Engineer: The starting design is a nanobody against a bacterial ArsR/SmtB family transcription factor.

Target: MDIISALSAFNALSQETRLGIFRLLVEHGMEGAAAGVLSDTLDIPHNTLSFHLSHLSQAGLVTSQRDGRRIIYKANLDAMQSLVGF

Starting nanobody: QVKLEESGGGLVQAGRSLRLSCAASEHTFSMYWVGWFRQAPGKERESVAVIDMAGSSTSYADSVKGRFTISRDNAKKTLYLQMNSLKPEDTAVYYCAALDDYREDWDSWGQGTQVTVSS

Computed backbone of the complex, before any changes:
Amino acid sequence: MDIISALSAFNALSQETRLGIFRLLVEHGMEGAAAGVLSDTLDIPHNTLSFHLSHLSQAGLVTSQRDGRRIIYKANLDAMQSLVGF
Amino acid sequence: QVKLEESGGGLVQAGRSLRLSCAASEHTFSMYWVGWFRQAPGKERESVAVIDMAGSSTSYADSVKGRFTISRDNAKKTLYLQMNSLKPEDTAVYYCAALDDYREDWDSWGQGTQVTVSS
């Protein structure tokens, strides 16, 4: 992991809502979670969730897979391990 | 919801290439999974290619794999489809669309652009 990527990841996690989202996705593990599950569990509006998920995704901390019309979000544990070892 | 406008369609000989563009009007473009769909006369609309918010994950219909490439530029709010080695079977109206991950539906669509491939 280079310093630009590390700074992007630290910036992404340096916000209460984004940290909460990331931790919740870590708890969901390999199963991941749909946007509705995340917004309902965290009790935040959908548009707020989408804004922060986009930031986490751009920082490489969140990945997603499509299951039909459903998007399943997952924490990128490889990126997390790289950041911890940085 | 996001407003989408396709461009780049036209008449082209088989074996040639076209590049489609889809312009979004909203800075929220980067918050959506986006994709290209097509509908040939007398057929149902089908998914062609889909790309995630960051542009790191893509999927393609089997009929276009290796020939078509989806990409996005979030700074320019633009989605692209590079179509190489075009075949007459690729003749269709091509639509761009955005997926609402909360509603779990493709609920934002462009007007479509015609691609016609002559043999």

How does it sit?

Analyst: Every structure and outcome here is a computed prediction, not a measurement. Numbering is sequential along each chain, not by an antibody scheme. CDR1 lies against the target's helical S50, F51 and S54, with the binder's W33 reaching the strand residues S64 to R66 and I71. CDR2 meets the target's S54, R66 and Y73. CDR3 stretches from the target's A35, G36 and H46 to Y73, forming salt bridges with R69 and R70.

Engineer: The first trial makes W33Y in CDR1 and D100E in CDR3. W33 lies against the target's S64, Q65, R66 and I71 and hydrogen-bonds to S64, while D100 grazes H46. How does it fare?

Analyst: It ranks worse, so the start remains the template. Y33 still bonds to the target's S64 and touches I71 but gives up Q65 and R66, and E100 has no stable contact. The smaller ring may cover the strand less well, though the two mutations can't be separated.

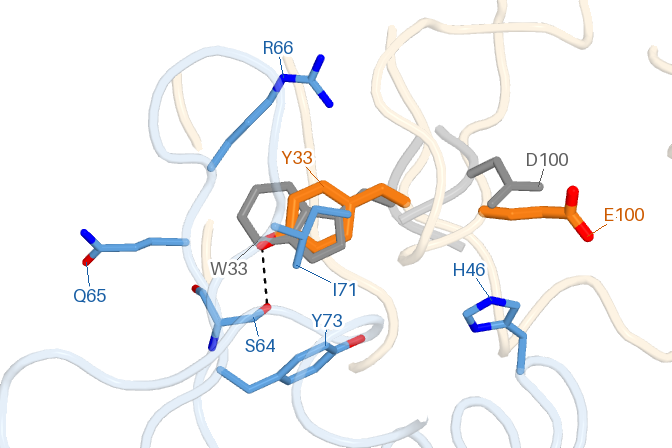
W33Y and D100E near the target's H46, S64 to R66, I71 and Y73, with old side chains gray, new ones orange and target residues blue. Here and below, any dashes link polar atoms that lie close in one sampled model; a bond that most other predictions lack is treated as absent in the text.

Engineer: Next come S57W in CDR2 and R103Y in CDR3. The binder's S57 only brushes the target's S64, and R103 has no lasting contact.

Analyst: This is a far better predicted binder and becomes the template. W57 spreads over the target's S64, Q65 and R66, while Y103 just skims H46 and R69. The binder's W33 switches its hydrogen bond from S64 to the target's Y73, and the binder's D52 takes up S64. A broad indole covering the strand is a plausible explanation, but removing a positive charge near the target's arginines could also help.

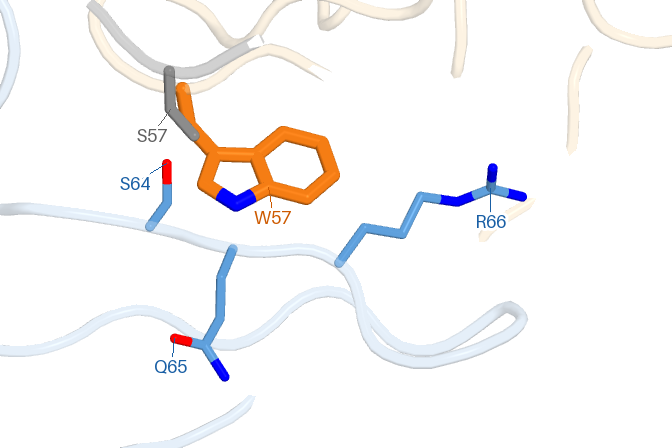
S57W beside the target's S64, Q65 and R66.

Engineer: What about S30N in CDR1? The serine hydrogen-bonds through its backbone to the target's S54.

Analyst: It underperforms by a wide margin in silico, and no reliable pose emerges. A backbone bond needs no particular side chain, so the contacts don't explain this. The larger polar amide may fit poorly beside the helix.

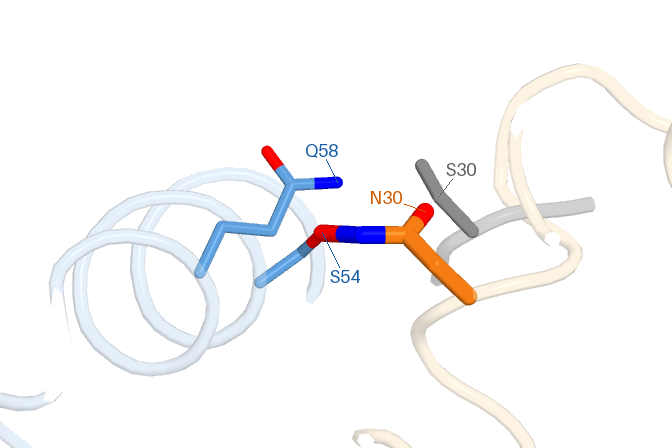
S30N near the target's S54 and Q58.

Engineer: Now S30T comes with A54L in CDR2. S30 has that backbone bond, and the binder's A54 rests against the target's S57 and Q58.

Analyst: The pair ranks far worse, with the binding arrangement left uncertain. Leucine might crowd the helix where alanine fits, but threonine could contribute too.

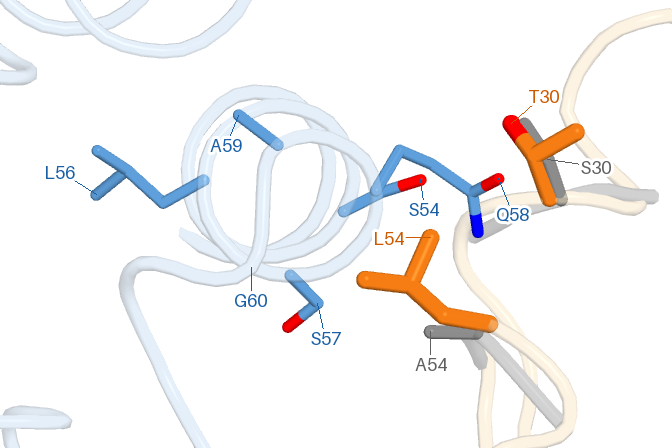
A54L and S30T laid onto the template's pose, near the target's S54 and L56 to G60.

Engineer: And M53A alone? This CDR2 methionine lies against the target's S54 and Y73.

Analyst: It is expected to be a much weaker binder and cannot be placed with confidence. Methionine's long, flexible side chain probably fills the space between helix and strand, which a methyl group cannot span.

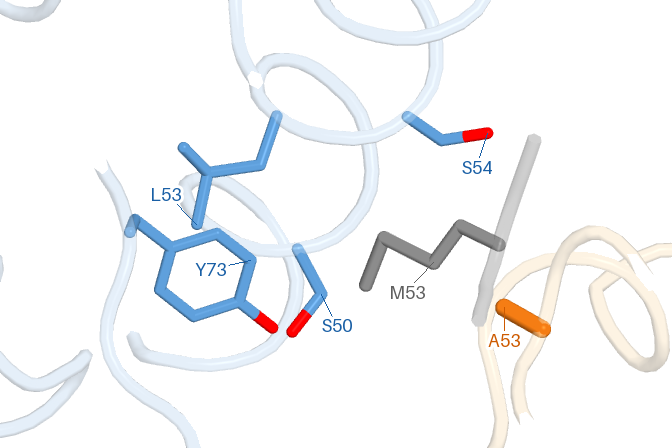
M53A among the target's S50, L53, S54 and Y73.

Engineer: How about Y103W in CDR3, where the tyrosine only skims the target's H46 and R69?

Analyst: It ranks far worse and has no dependable pose. Such light contacts don't account for that. Perhaps the bulkier ring disturbs the shape of CDR3.

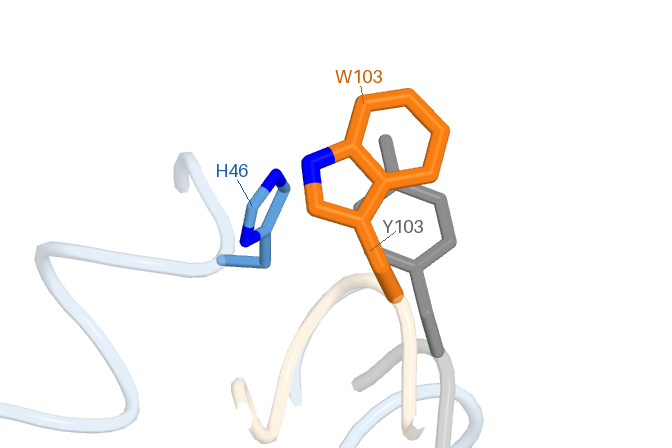
Y103W laid onto the template's pose, near the target's H46.

Engineer: The next trial pairs D101T with Y103F, both in CDR3. D101 hydrogen-bonds to the target's S50 and Y73, and Y103 has those glancing contacts.

Analyst: The result is a much poorer predicted binder. T101 touches only the target's I71, F103 grazes H46, and the binder's E104 loses a backbone bond to R69. A carboxylate can accept hydrogen bonds from both target hydroxyls, which the shorter threonine apparently cannot reach. That is a likely cost, though the missing hydroxyl at 103 may matter too.

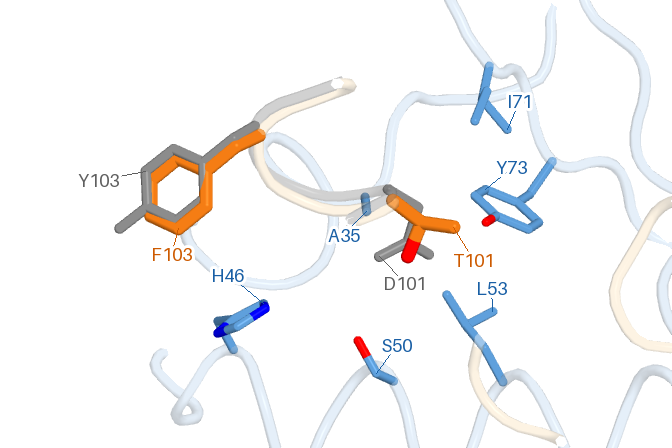
D101T and Y103F near the target's A35, H46, S50, L53, I71 and Y73.

Engineer: What of W57H in CDR2 with E104D in CDR3? W57 covers the target's S64 to R66. E104 leans on R70 and hydrogen-bonds with R69 and the backbone of I71.

Analyst: Together they underperform badly in silico, with no trustworthy pose. Histidine offers less surface and aspartate keeps the charge with less reach, so either could loosen the hold on the strands.

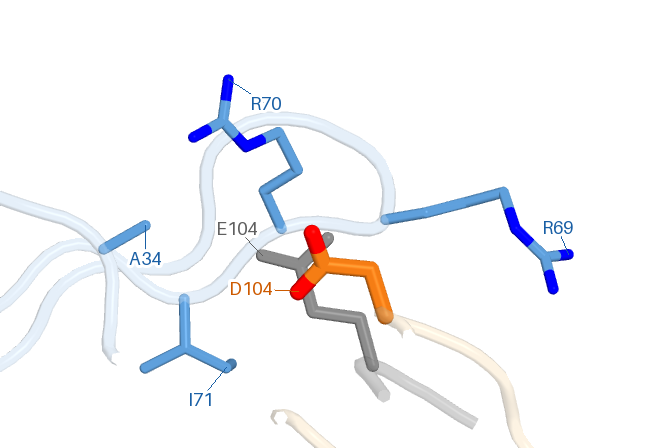
E104D near the target's A34, R69, R70 and I71.

Engineer: Then there is A54Q with Y102L. The binder's A54 meets the target's S57 and Q58, and Y102 in CDR3 rests on G36 and H46.

Analyst: This variant ranks far worse, and its placement is unresolved. Glutamine may be too long beside the helix, and leucine lacks a flat ring to lay against the target's glycine. Neither is tested alone in this trial.

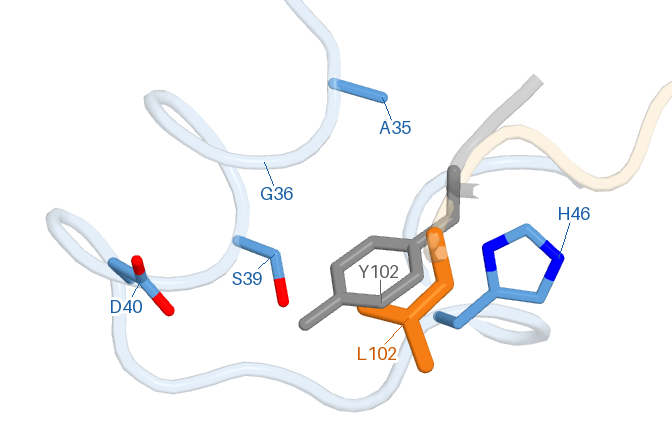
Y102L near the target's A35, G36, S39, D40 and H46.

Engineer: What happens with M31A and A54S? M31 in CDR1 touches the target's N47, S50 and F51, and A54 sits against its S57 and Q58.

Analyst: A much weaker binder is expected, again without a settled pose. One mutation trims a nonpolar side chain and the other adds a hydroxyl at a close contact. The pair doesn't reveal which matters.

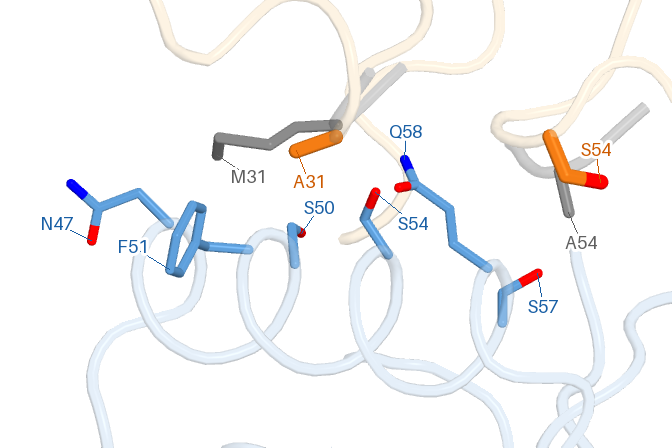
M31A and A54S near the target's N47, S50, F51, S54, S57 and Q58.

Engineer: And M31L with Y102R? M31 has those same helix contacts, and Y102 lies on the target's G36 and H46.

Analyst: It ranks far worse, and no convincing complex is predicted. Arginine replaces an aromatic ring with a flexible positive charge, which may suit that patch poorly. Leucine's branching could also be awkward against the helix.

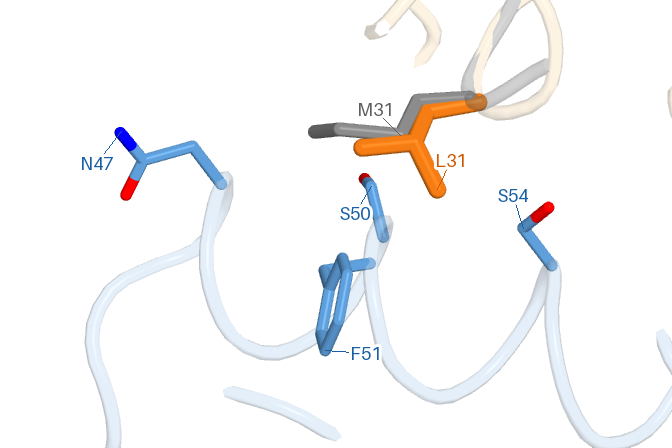
M31L laid onto the template's pose, near the target's N47, S50, F51 and S54.

Engineer: Now S30V alone, replacing the serine whose backbone bonds to the target's S54.

Analyst: It outperforms the template in silico and takes its place. V30 keeps the backbone bond, and the binder's framework residue N74 gains a hydrogen bond to the target's Q58. A small nonpolar side chain may settle against the helix better than a polar one. That would fit the asparagine and threonine results, although threonine came with another mutation.

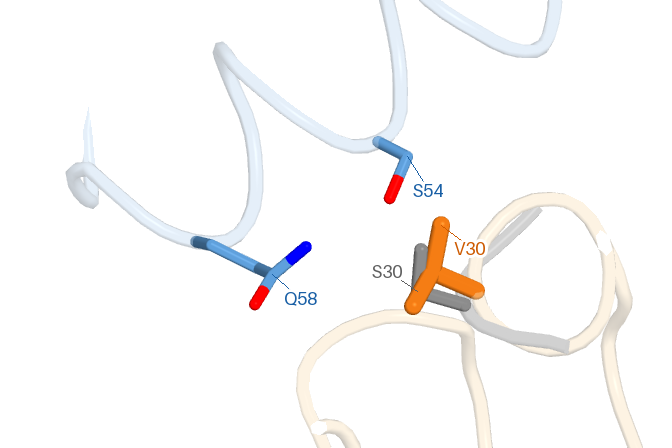
S30V near the target's S54 and Q58.

Engineer: Next is M31A with D105E in CDR3. M31 touches the target's N47, S50 and F51, while D105 now only brushes R69.

Analyst: This is a better predicted binder, and both mutations carry forward. A31 keeps the target's S50 and F51 but loses N47, and E105 still just brushes R69. The binder's T28 now reaches the target's F51, and Y102 reaches S39. Less bulk may let CDR1 nestle closer, but neither mutation can take sole credit. Since alanine is tolerated here, A54S becomes the likelier problem in the earlier pair, though the template has changed since.

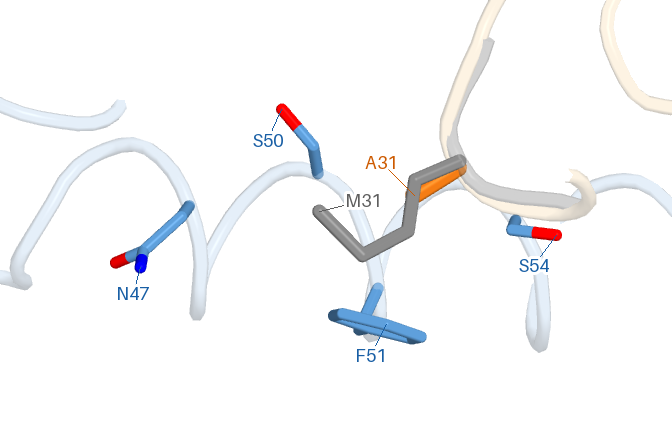
M31A near the target's N47, S50, F51 and S54.

Engineer: What about W33F with M53Q? W33 covers the target's S64 to R66 and I71 and bonds to Y73. M53 fits against its S50, L53, S54 and Y73.

Analyst: The design ranks far worse and adopts a different pose. F33 lands on the target's F51 and H52, and Q53 has no consistent contact. Phenylalanine cannot donate the indole's hydrogen bond, and glutamine puts a polar group in a partly nonpolar pocket. Either might unseat the central contacts.

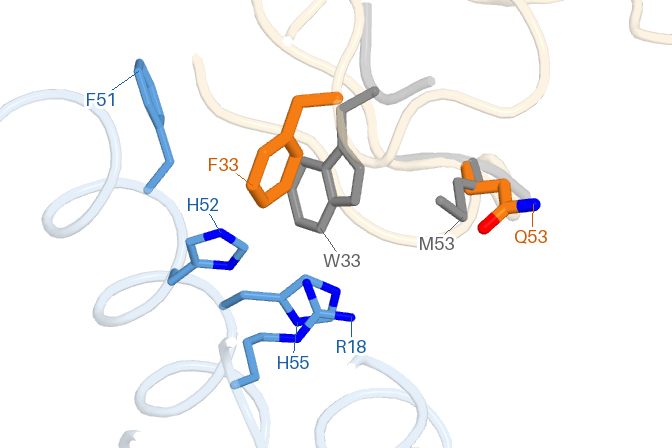
W33F and M53Q, with the template laid onto the variant's pose, near the target's R18, F51, H52 and H55.

Engineer: How does Y102L do by itself? The tyrosine now rests on the target's G36, S39 and H46.

Analyst: It underperforms heavily in silico. L102 stays on the target's H46 and adds a backbone bond there, but loses G36 and S39. The binder's D101 also gains a bond to H46 while leaving A35, its M53 leaves S50, and its N74 loses Q58. This isolates the cost of replacing tyrosine, whose long, flat side chain probably bridges the two helices and steadies the wider interface.

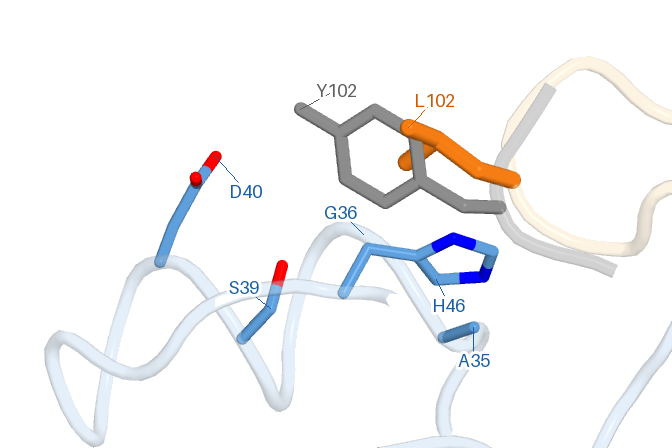
Y102L beside the target's A35, G36, S39, D40 and H46.

Engineer: And W57K with D101F? W57 covers the target's S64 to R66. D101 sits against its A35, I71 and Y73 and bonds to S50 and Y73.

Analyst: It is a far poorer predicted binder, with no reliable pose. Lysine brings a positive charge toward the target's R66, and phenylalanine adds bulk while removing the carboxylate's hydrogen bonds. Both are plausible causes.

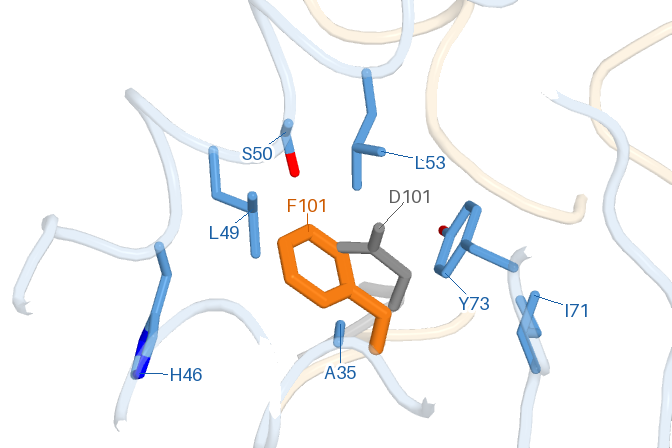
D101F among the target's A35, H46, L49, S50, L53, I71 and Y73.

Engineer: Which design comes out on top?

Analyst: The one carrying S30V, M31A, S57W, R103Y and D105E. It ranks far better than the start, and its interface is predicted with confidence.

Final nanobody: QVKLEESGGGLVQAGRSLRLSCAASEHTFVAYWVGWFRQAPGKERESVAVIDMAGSWTSYADSVKGRFTISRDNAKKTLYLQMNSLKPEDTAVYYCAALDDYYEEWDSWGQGTQVTVSS

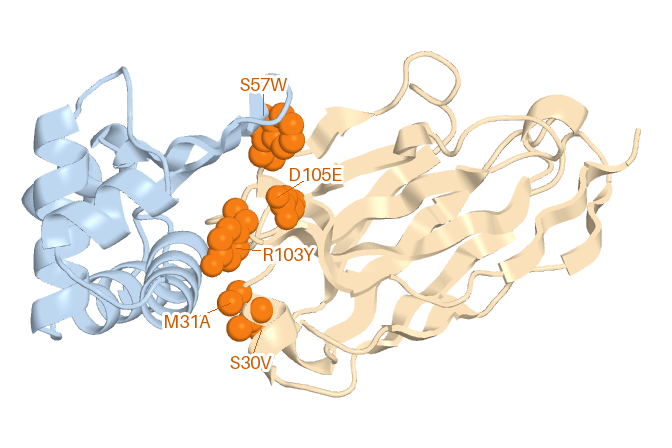
The final complex, with the target pale blue, the binder pale orange and the side chains that differ from the start as orange spheres.

Engineer: So what does this target want from a binder?

Analyst: The predictions favor broad aromatics over the target's S64 to R66 strand, supplied by the binder's W33 and W57, with W33 also bonding to the target's Y73. Against the helix from the target's S50 to Q58, they favor small nonpolar residues at binder positions 30, 31 and 54, with the longer M53 reaching between helix and strand. In CDR3, they favor D101 bonding to the target's S50 and Y73, Y102 spanning G36, S39 and H46, E104 reaching R70 and I71, and tyrosine at 103.

The clearest things to avoid in the binder, each shown by a single mutation, are asparagine at 30, alanine at 53, leucine at 102 and tryptophan at 103. Paired mutations also argue, less firmly, against smaller rings at 33 or 57, anything larger or more polar than alanine at 54, losing the carboxylate at 101, and positive charges at 57 or 102.